Scientist: The target is acyl carrier protein from Mycobacteriales, possibly just one domain of it, and the design is a 94-residue minibinder.

Target sequence: MNDLQGAEDRVRGALNTALAGKVDLSGLGASDNLFDAGMTSHQTVQVMLALEDEFDVEFPDDRLNKATFSSIGSMVEALKDLA

Starting binder sequence: MKKKKKKRKKRRKKRRRILLKGLSPFLAKPSPIPPKNKNNKENIEALEKIISKEEEKIANKAAKLVTDDEDKKEIKKYVSRMTRFYFILFADDP

Computed backbone of the complex, before any changes:
């Protein structure tokens, strides 16, 4: 069974928790840029840690970059390879 | 019992919680880190100085919450990669 939609929902949940509602995710599609929506560099670190806890993975160094965390879709893709 | 795998999961969760708490002052306020606007060589050198300084502060804070030497090693490694990521993001701010 393909869990891509489940992974996106889990990513959105982790983002809401890590960002404490400071970034409104409800109007954002999976390809929309989160930095343009107001996610800061500090919040991105919080998001990285929340995703690692939610999915019980550790991002490798080649995924610790701005591109990986630029959208919900890019986060899902990175997590899919790790899970 | 799958004690080894469960122990690793529990340690990962503990490390993440310690890092989040130790990072709160950084995450609430921008660091006075010089902007990175040069090629990778100069950026790497400047970043290494900043990472080394902040990494030591965060690692010391996190290490006091754990007494096991194995846990201290893992926390130090985790702090290093998190700190590098933070400064990579900061250097990429336009």
């Amino acid at each position: 069974m393909n869990d891509l939609q489940g992974a996106e929902d889990r990513v959105r949940g982790a983002l809401n928790t890590a960002l404490a509602g400071k970034v409104d995710l409800s109007g954002l599609g999976a390809s929309d840029n989160l930095f343009d929506a107001g996610m800061t560099s500090h919040q991105t670190v919080q998001v990285m840690l929340a995703l690692e806890d939610e999915f019980d993975v550790e991002f490798p160094d080649d995924r610790l970059n701005k591109a990986t965390f630029s959208s919900i879709g890019s986060m899902v893709e990175a997590l899919k390879d790790l899970a | 019992m799958k004690k080894k795998k469960k122990k690793r999961k529990k340690r990962r969760k503990k490390r993440r919680r310690i890092l989040l708490k130790g990072l709160s002052p950084f995450l609430a306020k921008p660091s006075p880190i010089p902007p990175k606007n040069k090629n990778n060589k100069e950026n790497i050198e400047a970043l290494e100085k900043i990472i080394s300084k902040e990494e030591e502060k965060i690692a010391n804070k996190a290490a006091k919450l754990v007494t096991d030497d194995e846990d201290k090693k893992e926390i130090k490694k985790y702090v290093s990669r998190m700190t590098r990521f933070y400064f990579i993001l900061f250097a990429d701010d336009p």

What is the site like?

Colleague: It is mostly helical. The target offers hydrophobic side chains, including Val45, Met48, Leu49 and Leu64, alongside the acidic Glu52, Asp53, Asp56 and Glu58. All structures and binding effects here are computed and would need testing by experiment.

Scientist: What do R81W and D92E do in the starting binder's third helix?

Colleague: Predicted affinity decreases. Neither design has a reliably modelled binding position, so contacts cannot explain why. The start remains the reference, meaning the best design so far.

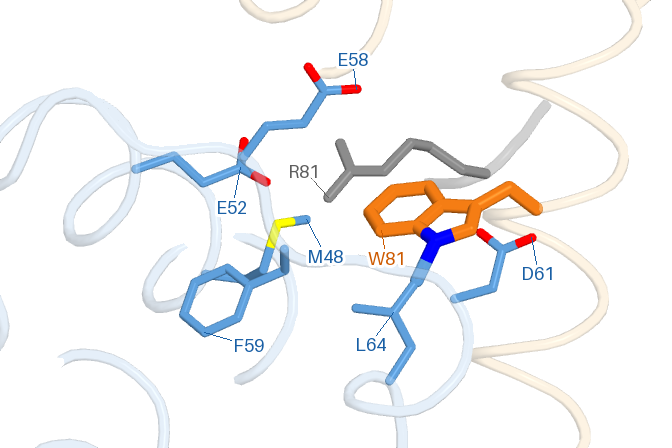
R81W near target Met48, Glu52 and Glu58, with the old side chain gray, the new one orange and target residues blue. The close-ups each come from a single predicted structure, whose polar contacts are dashed; the text counts only contacts that most of the models share.

Scientist: And S24A in the first helix with M82A in the third?

Colleague: Predicted affinity increases, making this the reference. The binder now has a credible placement, where Ala82 grazes target Val45 and Met48, and Ala24 has no lasting contact. A smaller residue 82 may let the helix settle closer, but either substitution could be responsible.

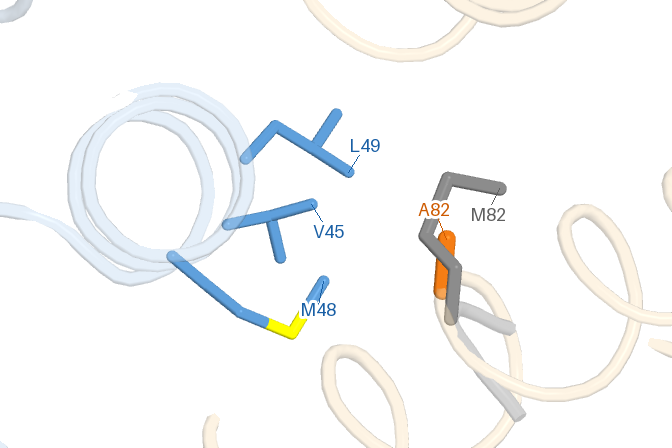
M82A with target Val45, Met48 and Leu49.

Scientist: What about F85I and L89M, both in the third helix?

Colleague: Predicted affinity decreases sharply, and the placement becomes uncertain again. In the reference, Phe85 rests against target Thr44, Val45, Met48, Leu64, Asn65 and Phe69, while Leu89 meets Phe35, Ser41, Thr44 and Lys66. A smaller isoleucine and a more flexible methionine probably fill this surface less well.

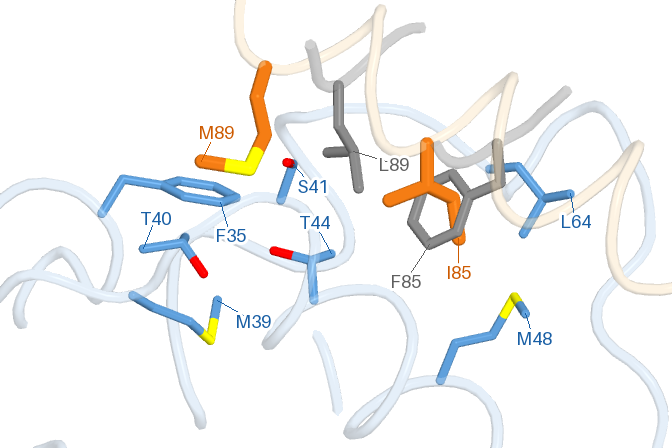
F85I and L89M with target residues including Phe35, Thr44, Met48 and Leu64.

Scientist: How do K6R in the first helix and Y78Q in the third fare?

Colleague: They increase predicted affinity and enter the reference. Residue 6 stays off the target, and Gln78 hydrogen-bonds to target Glu58 as the tyrosine does. Elsewhere, binder Arg16 gains a salt bridge to Asp56 and Leu27 packs against Gln46, although Glu74 comes near the like-charged Glu58. The benefit may be indirect.

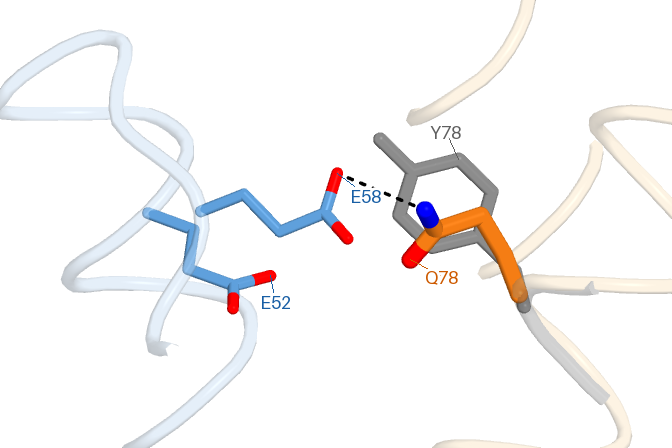
Y78Q with target Glu52 and Glu58.

Scientist: What does T83L do in the third helix?

Colleague: Predicted affinity increases, so Leu83 is kept. Neither residue consistently touches the target, though binder Lys9 now leans on target Asp56. Leucine favors helices more than threonine does, so it may steady the binding helix.

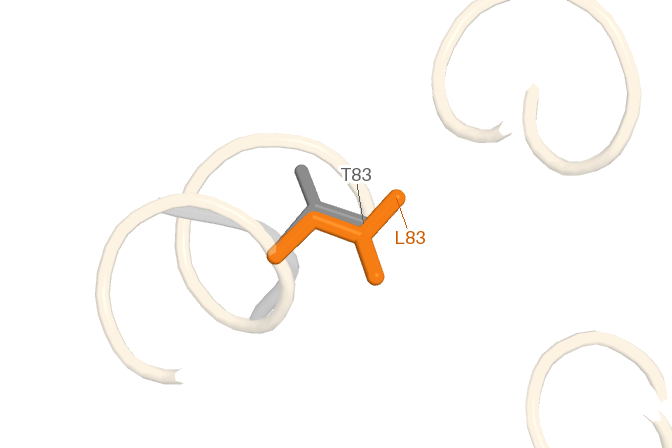
T83L, with no target residue close enough to draw.

Scientist: And R81H in that helix?

Colleague: That decreases predicted affinity. Arg81 forms salt bridges with target Glu52 and Glu58, packs against Glu58 and Leu64, and hydrogen-bonds to the Phe59 backbone. Histidine keeps the Leu64 and backbone contacts and adds a hydrogen bond to Asp61, but loses the bridges. Arginine's reach and charge seem to matter, which also fits the earlier design containing tryptophan.

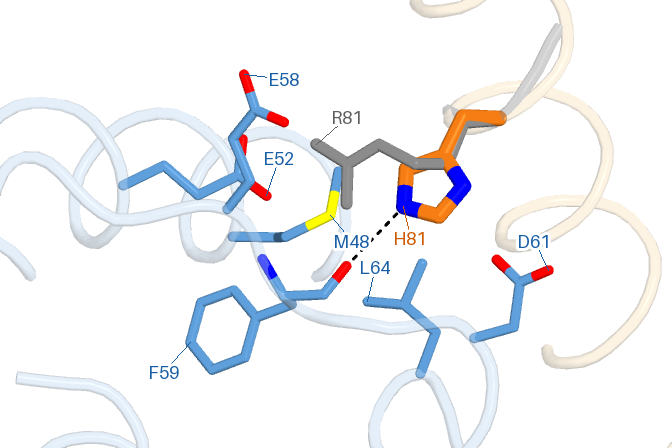
R81H with target Glu52, Glu58, Phe59, Asp61 and Leu64.

Scientist: What about M1P at the amino terminus, with K77R and Y86F in the third helix?

Colleague: Predicted affinity increases, and all three join the reference. Lys77 only brushes target Glu58, whereas Arg77 forms a salt bridge with it. Phe86 keeps tyrosine's packing on Ser41, His42 and Val45, and residue 1 stays clear. The bridge is a plausible but unisolated cause, and it comes despite binder Lys9, Leu27 and Phe85 losing contact with Asp56, His42 and Val45, respectively.

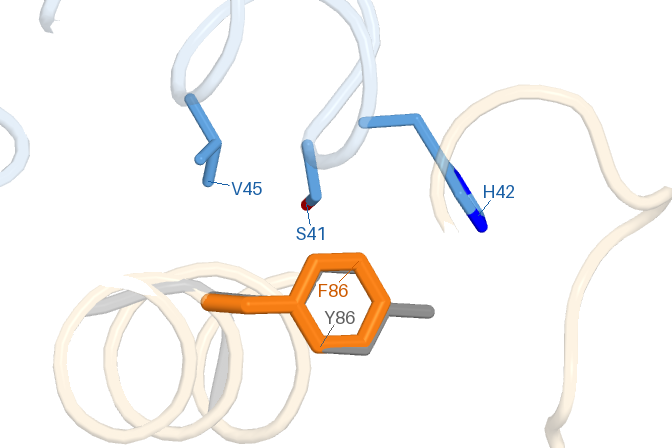
Y86F with target Ser41, His42 and Val45.

Scientist: How does L27A fare in the first helix?

Colleague: There is a large decrease in predicted affinity. Leu27 covers target Val45 and Gln46, while alanine meets His42 instead. Binder Leu19 gains packing on Leu49, and Phe85 on Val45, but that apparently cannot replace leucine's hydrophobic bulk.

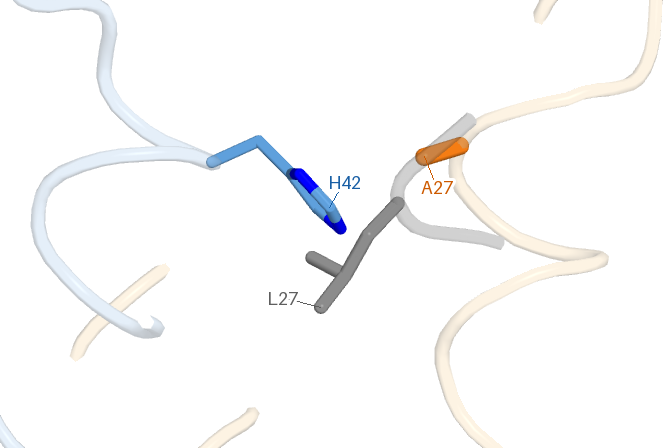
L27A with target His42, the old binder overlaid on the new pose.

Scientist: And R16M in the same helix?

Colleague: Predicted affinity decreases. Arg16 lies against target Asp53 and forms a salt bridge with Asp56; neutral methionine gives up both and packs on Leu49. This acidic patch appears to prefer a positive charge to extra hydrophobic contact.

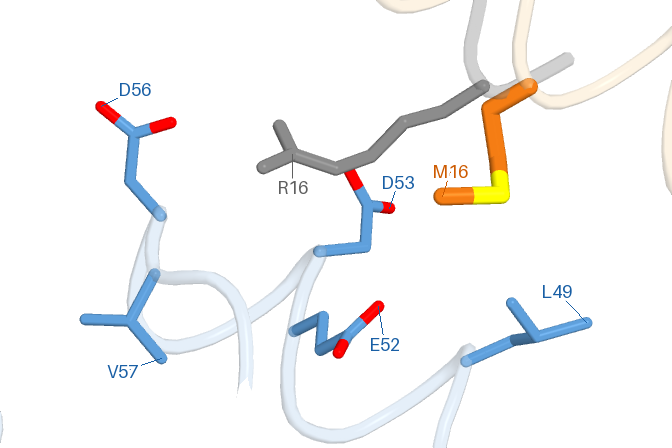
R16M with target Leu49, Asp53 and Asp56.

Scientist: What happens with F26Y in the first helix and K49E in the second?

Colleague: Predicted affinity decreases steeply. Tyr26 lacks phenylalanine's light touch on target His42, and binder residue 49 has no stable contact either way. Despite some new packing, the salt bridges from binder Lys13 to Asp53 and Arg16 to Asp56 disappear, as does Leu27's contact with Gln46. The first helix may shift, though which substitution would move it is unclear.

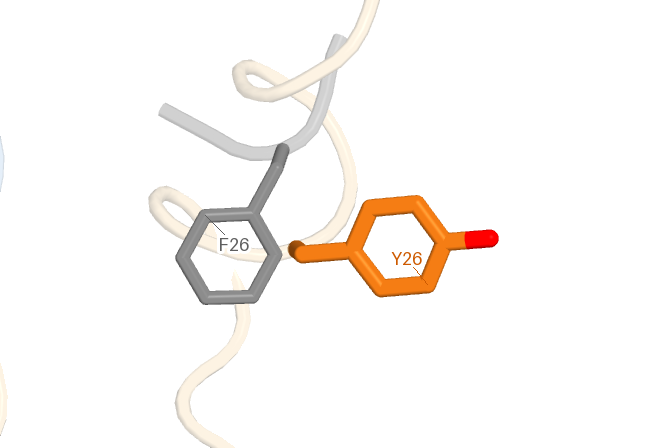
F26Y, with no target residue near enough to show.

Scientist: What about K41E and A62G in the second helix?

Colleague: Predicted affinity is essentially unchanged, and the reference stays. Neither position engages the target before or after, which may explain the tolerance. Binder Leu19 gains packing on target Leu49 without evident benefit.

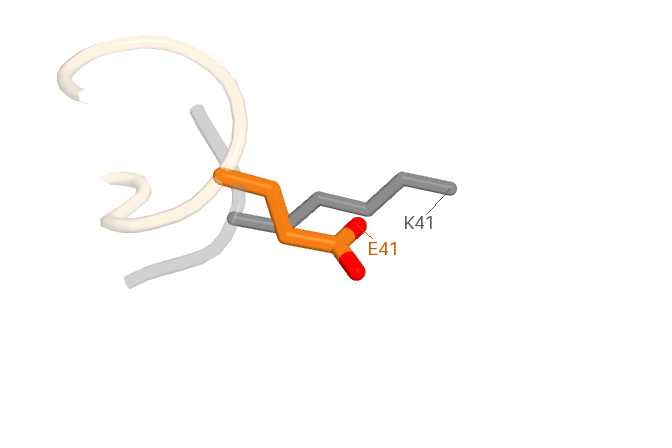
K41E, with no target residue within drawing range.

Scientist: And L23E in the first helix with D92F in the third?

Colleague: The pair greatly decreases predicted affinity. Glu23 loses leucine's slight contact with target Leu49, and Phe92 loses aspartate's salt bridge to Lys66. Binder Lys13 also leaves Asp53, and Leu27 leaves Val45 and Gln46, despite new contacts nearby. A charge beside a hydrophobic patch and a broken ion pair could each contribute.

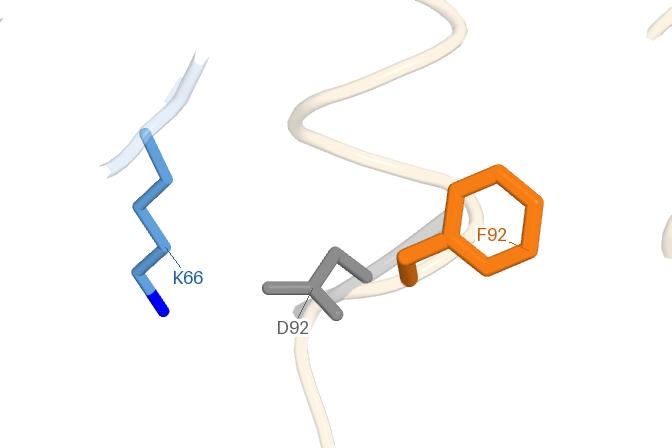
D92F with target Lys66.

Scientist: How about K38N in a loop and E74I in the third helix?

Colleague: Predicted affinity holds about level, so neither is kept. Residue 38 stays off the target. Ile74 removes the like-charge pairing with target Glu58, and binder Arg16 gains packing on Glu52 and Asp56, so that repulsion seems to cost little.

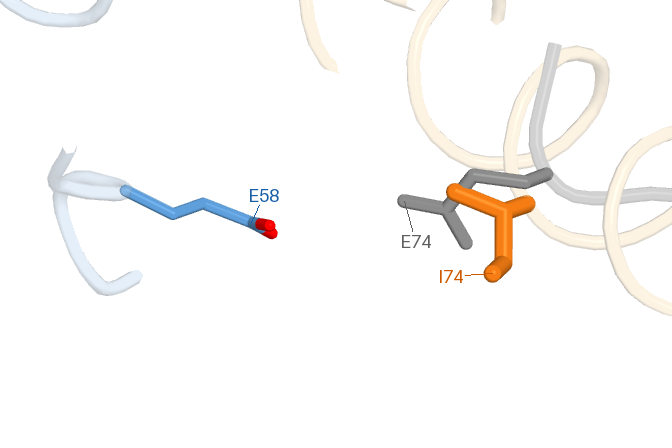
E74I with target Glu58.

Scientist: What do L23F in the first helix and P30S and S31Y in the following loop do?

Colleague: Together they decrease predicted affinity. Phe23 packs more fully on target Leu49, Ser30 loses proline's faint contact with His42, and residue 31 still skims His42. Binder Arg16 and Leu20 gain packing on the acidic patch, but Leu27 loses Val45. That loss, or a looser loop without proline, may outweigh the gains.

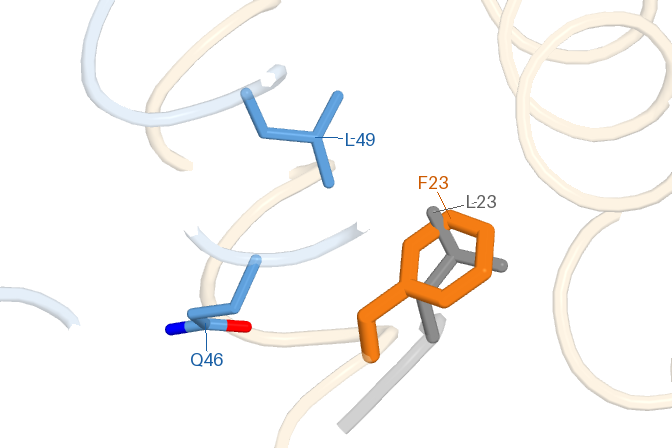
L23F with target Gln46 and Leu49.

Scientist: And L19R in the first helix with K29R in the loop?

Colleague: Predicted affinity decreases substantially. Arg19 trades leucine's marginal contact with target Leu49 for a salt bridge to Asp53, and Arg29 loses lysine's glancing contact with His42. Meanwhile, binder Arg12 loses its bridge to Asp56, Lys13 its bridge to Asp53, and Arg16 its packing on Asp53. The new arginine at 19 may displace established partners.

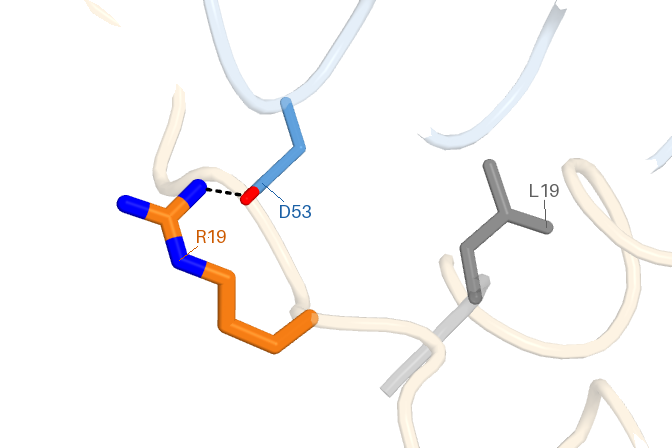
L19R with target Asp53, the old binder overlaid on the new pose.

Scientist: What about L27A combined with I58L in the second helix and D92E in the third?

Colleague: The decrease in predicted affinity is large. Ala27 again swaps target Val45 and Gln46 for His42, and binder residue 58 remains out of contact. Glu92 touches Lys66 without aspartate's salt bridge, and binder Arg16 loses its bridge to Asp56. L27A alone causes a large predicted loss, so it may account for much of this one.

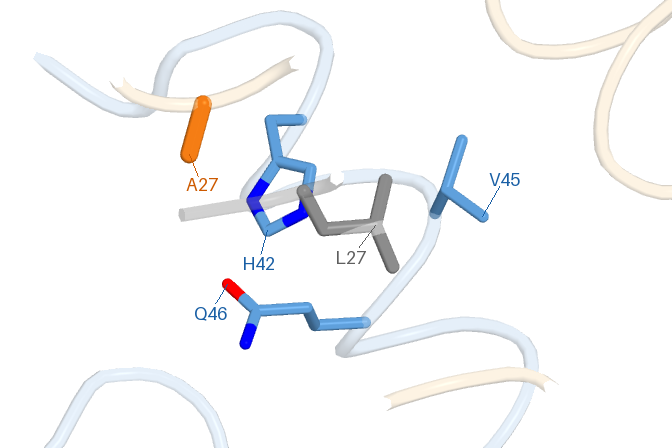
L27A with target His42, Val45 and Gln46.

Scientist: Which design is best overall?

Colleague: The reference carrying M1P, K6R, S24A, K77R, Y78Q, M82A, T83L and Y86F. Its predicted affinity is far above the start's, and its interface is modelled with confidence.

Final binder sequence: PKKKKRKRKKRRKKRRRILLKGLAPFLAKPSPIPPKNKNNKENIEALEKIISKEEEKIANKAAKLVTDDEDKKEIKRQVSRALRFFFILFADDP

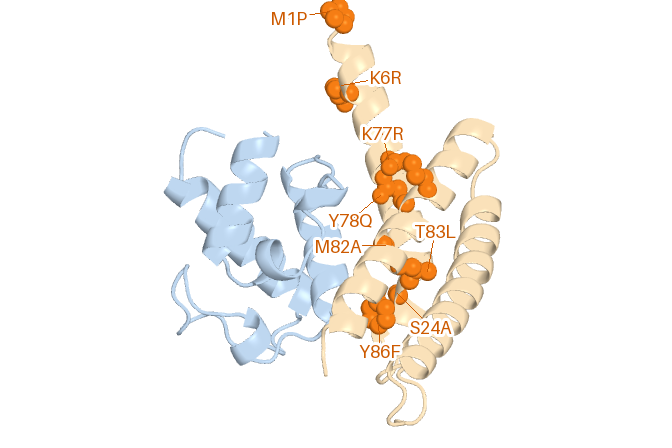
The final complex, with the target pale blue, the binder pale orange and side chains that differ from the start as orange spheres.

Scientist: What does this target want from a binder?

Colleague: The predictions favor hydrophobic packing flanked by complementary charges, supplied by the first and third helices. Binder Phe85, Phe86, Leu89 and Phe90 cover the surface running from target Ser41 and Thr44 to Met48 and Leu64, with a small Ala82 alongside. Leu27 provides bulk against Val45 and Gln46, and Leu20 covers Leu49.

Long, positive side chains suit the target's acids: binder Arg12, Lys13 and Arg16 for Asp53 and Asp56, Arg77 for Glu58, and Arg81 for Glu52 and Glu58. Gln78 adds a hydrogen bond to Glu58, and Asp92 pairs with target Lys66.

The clearest things to avoid are shrinking Leu27 and removing the charge at binder position 16 or 81. Combined substitutions also argue, less directly, against altering Phe85 and Leu89, replacing Asp92, or putting charges at 19 and 23. The predictions favor a new contact only when the established ones largely survive.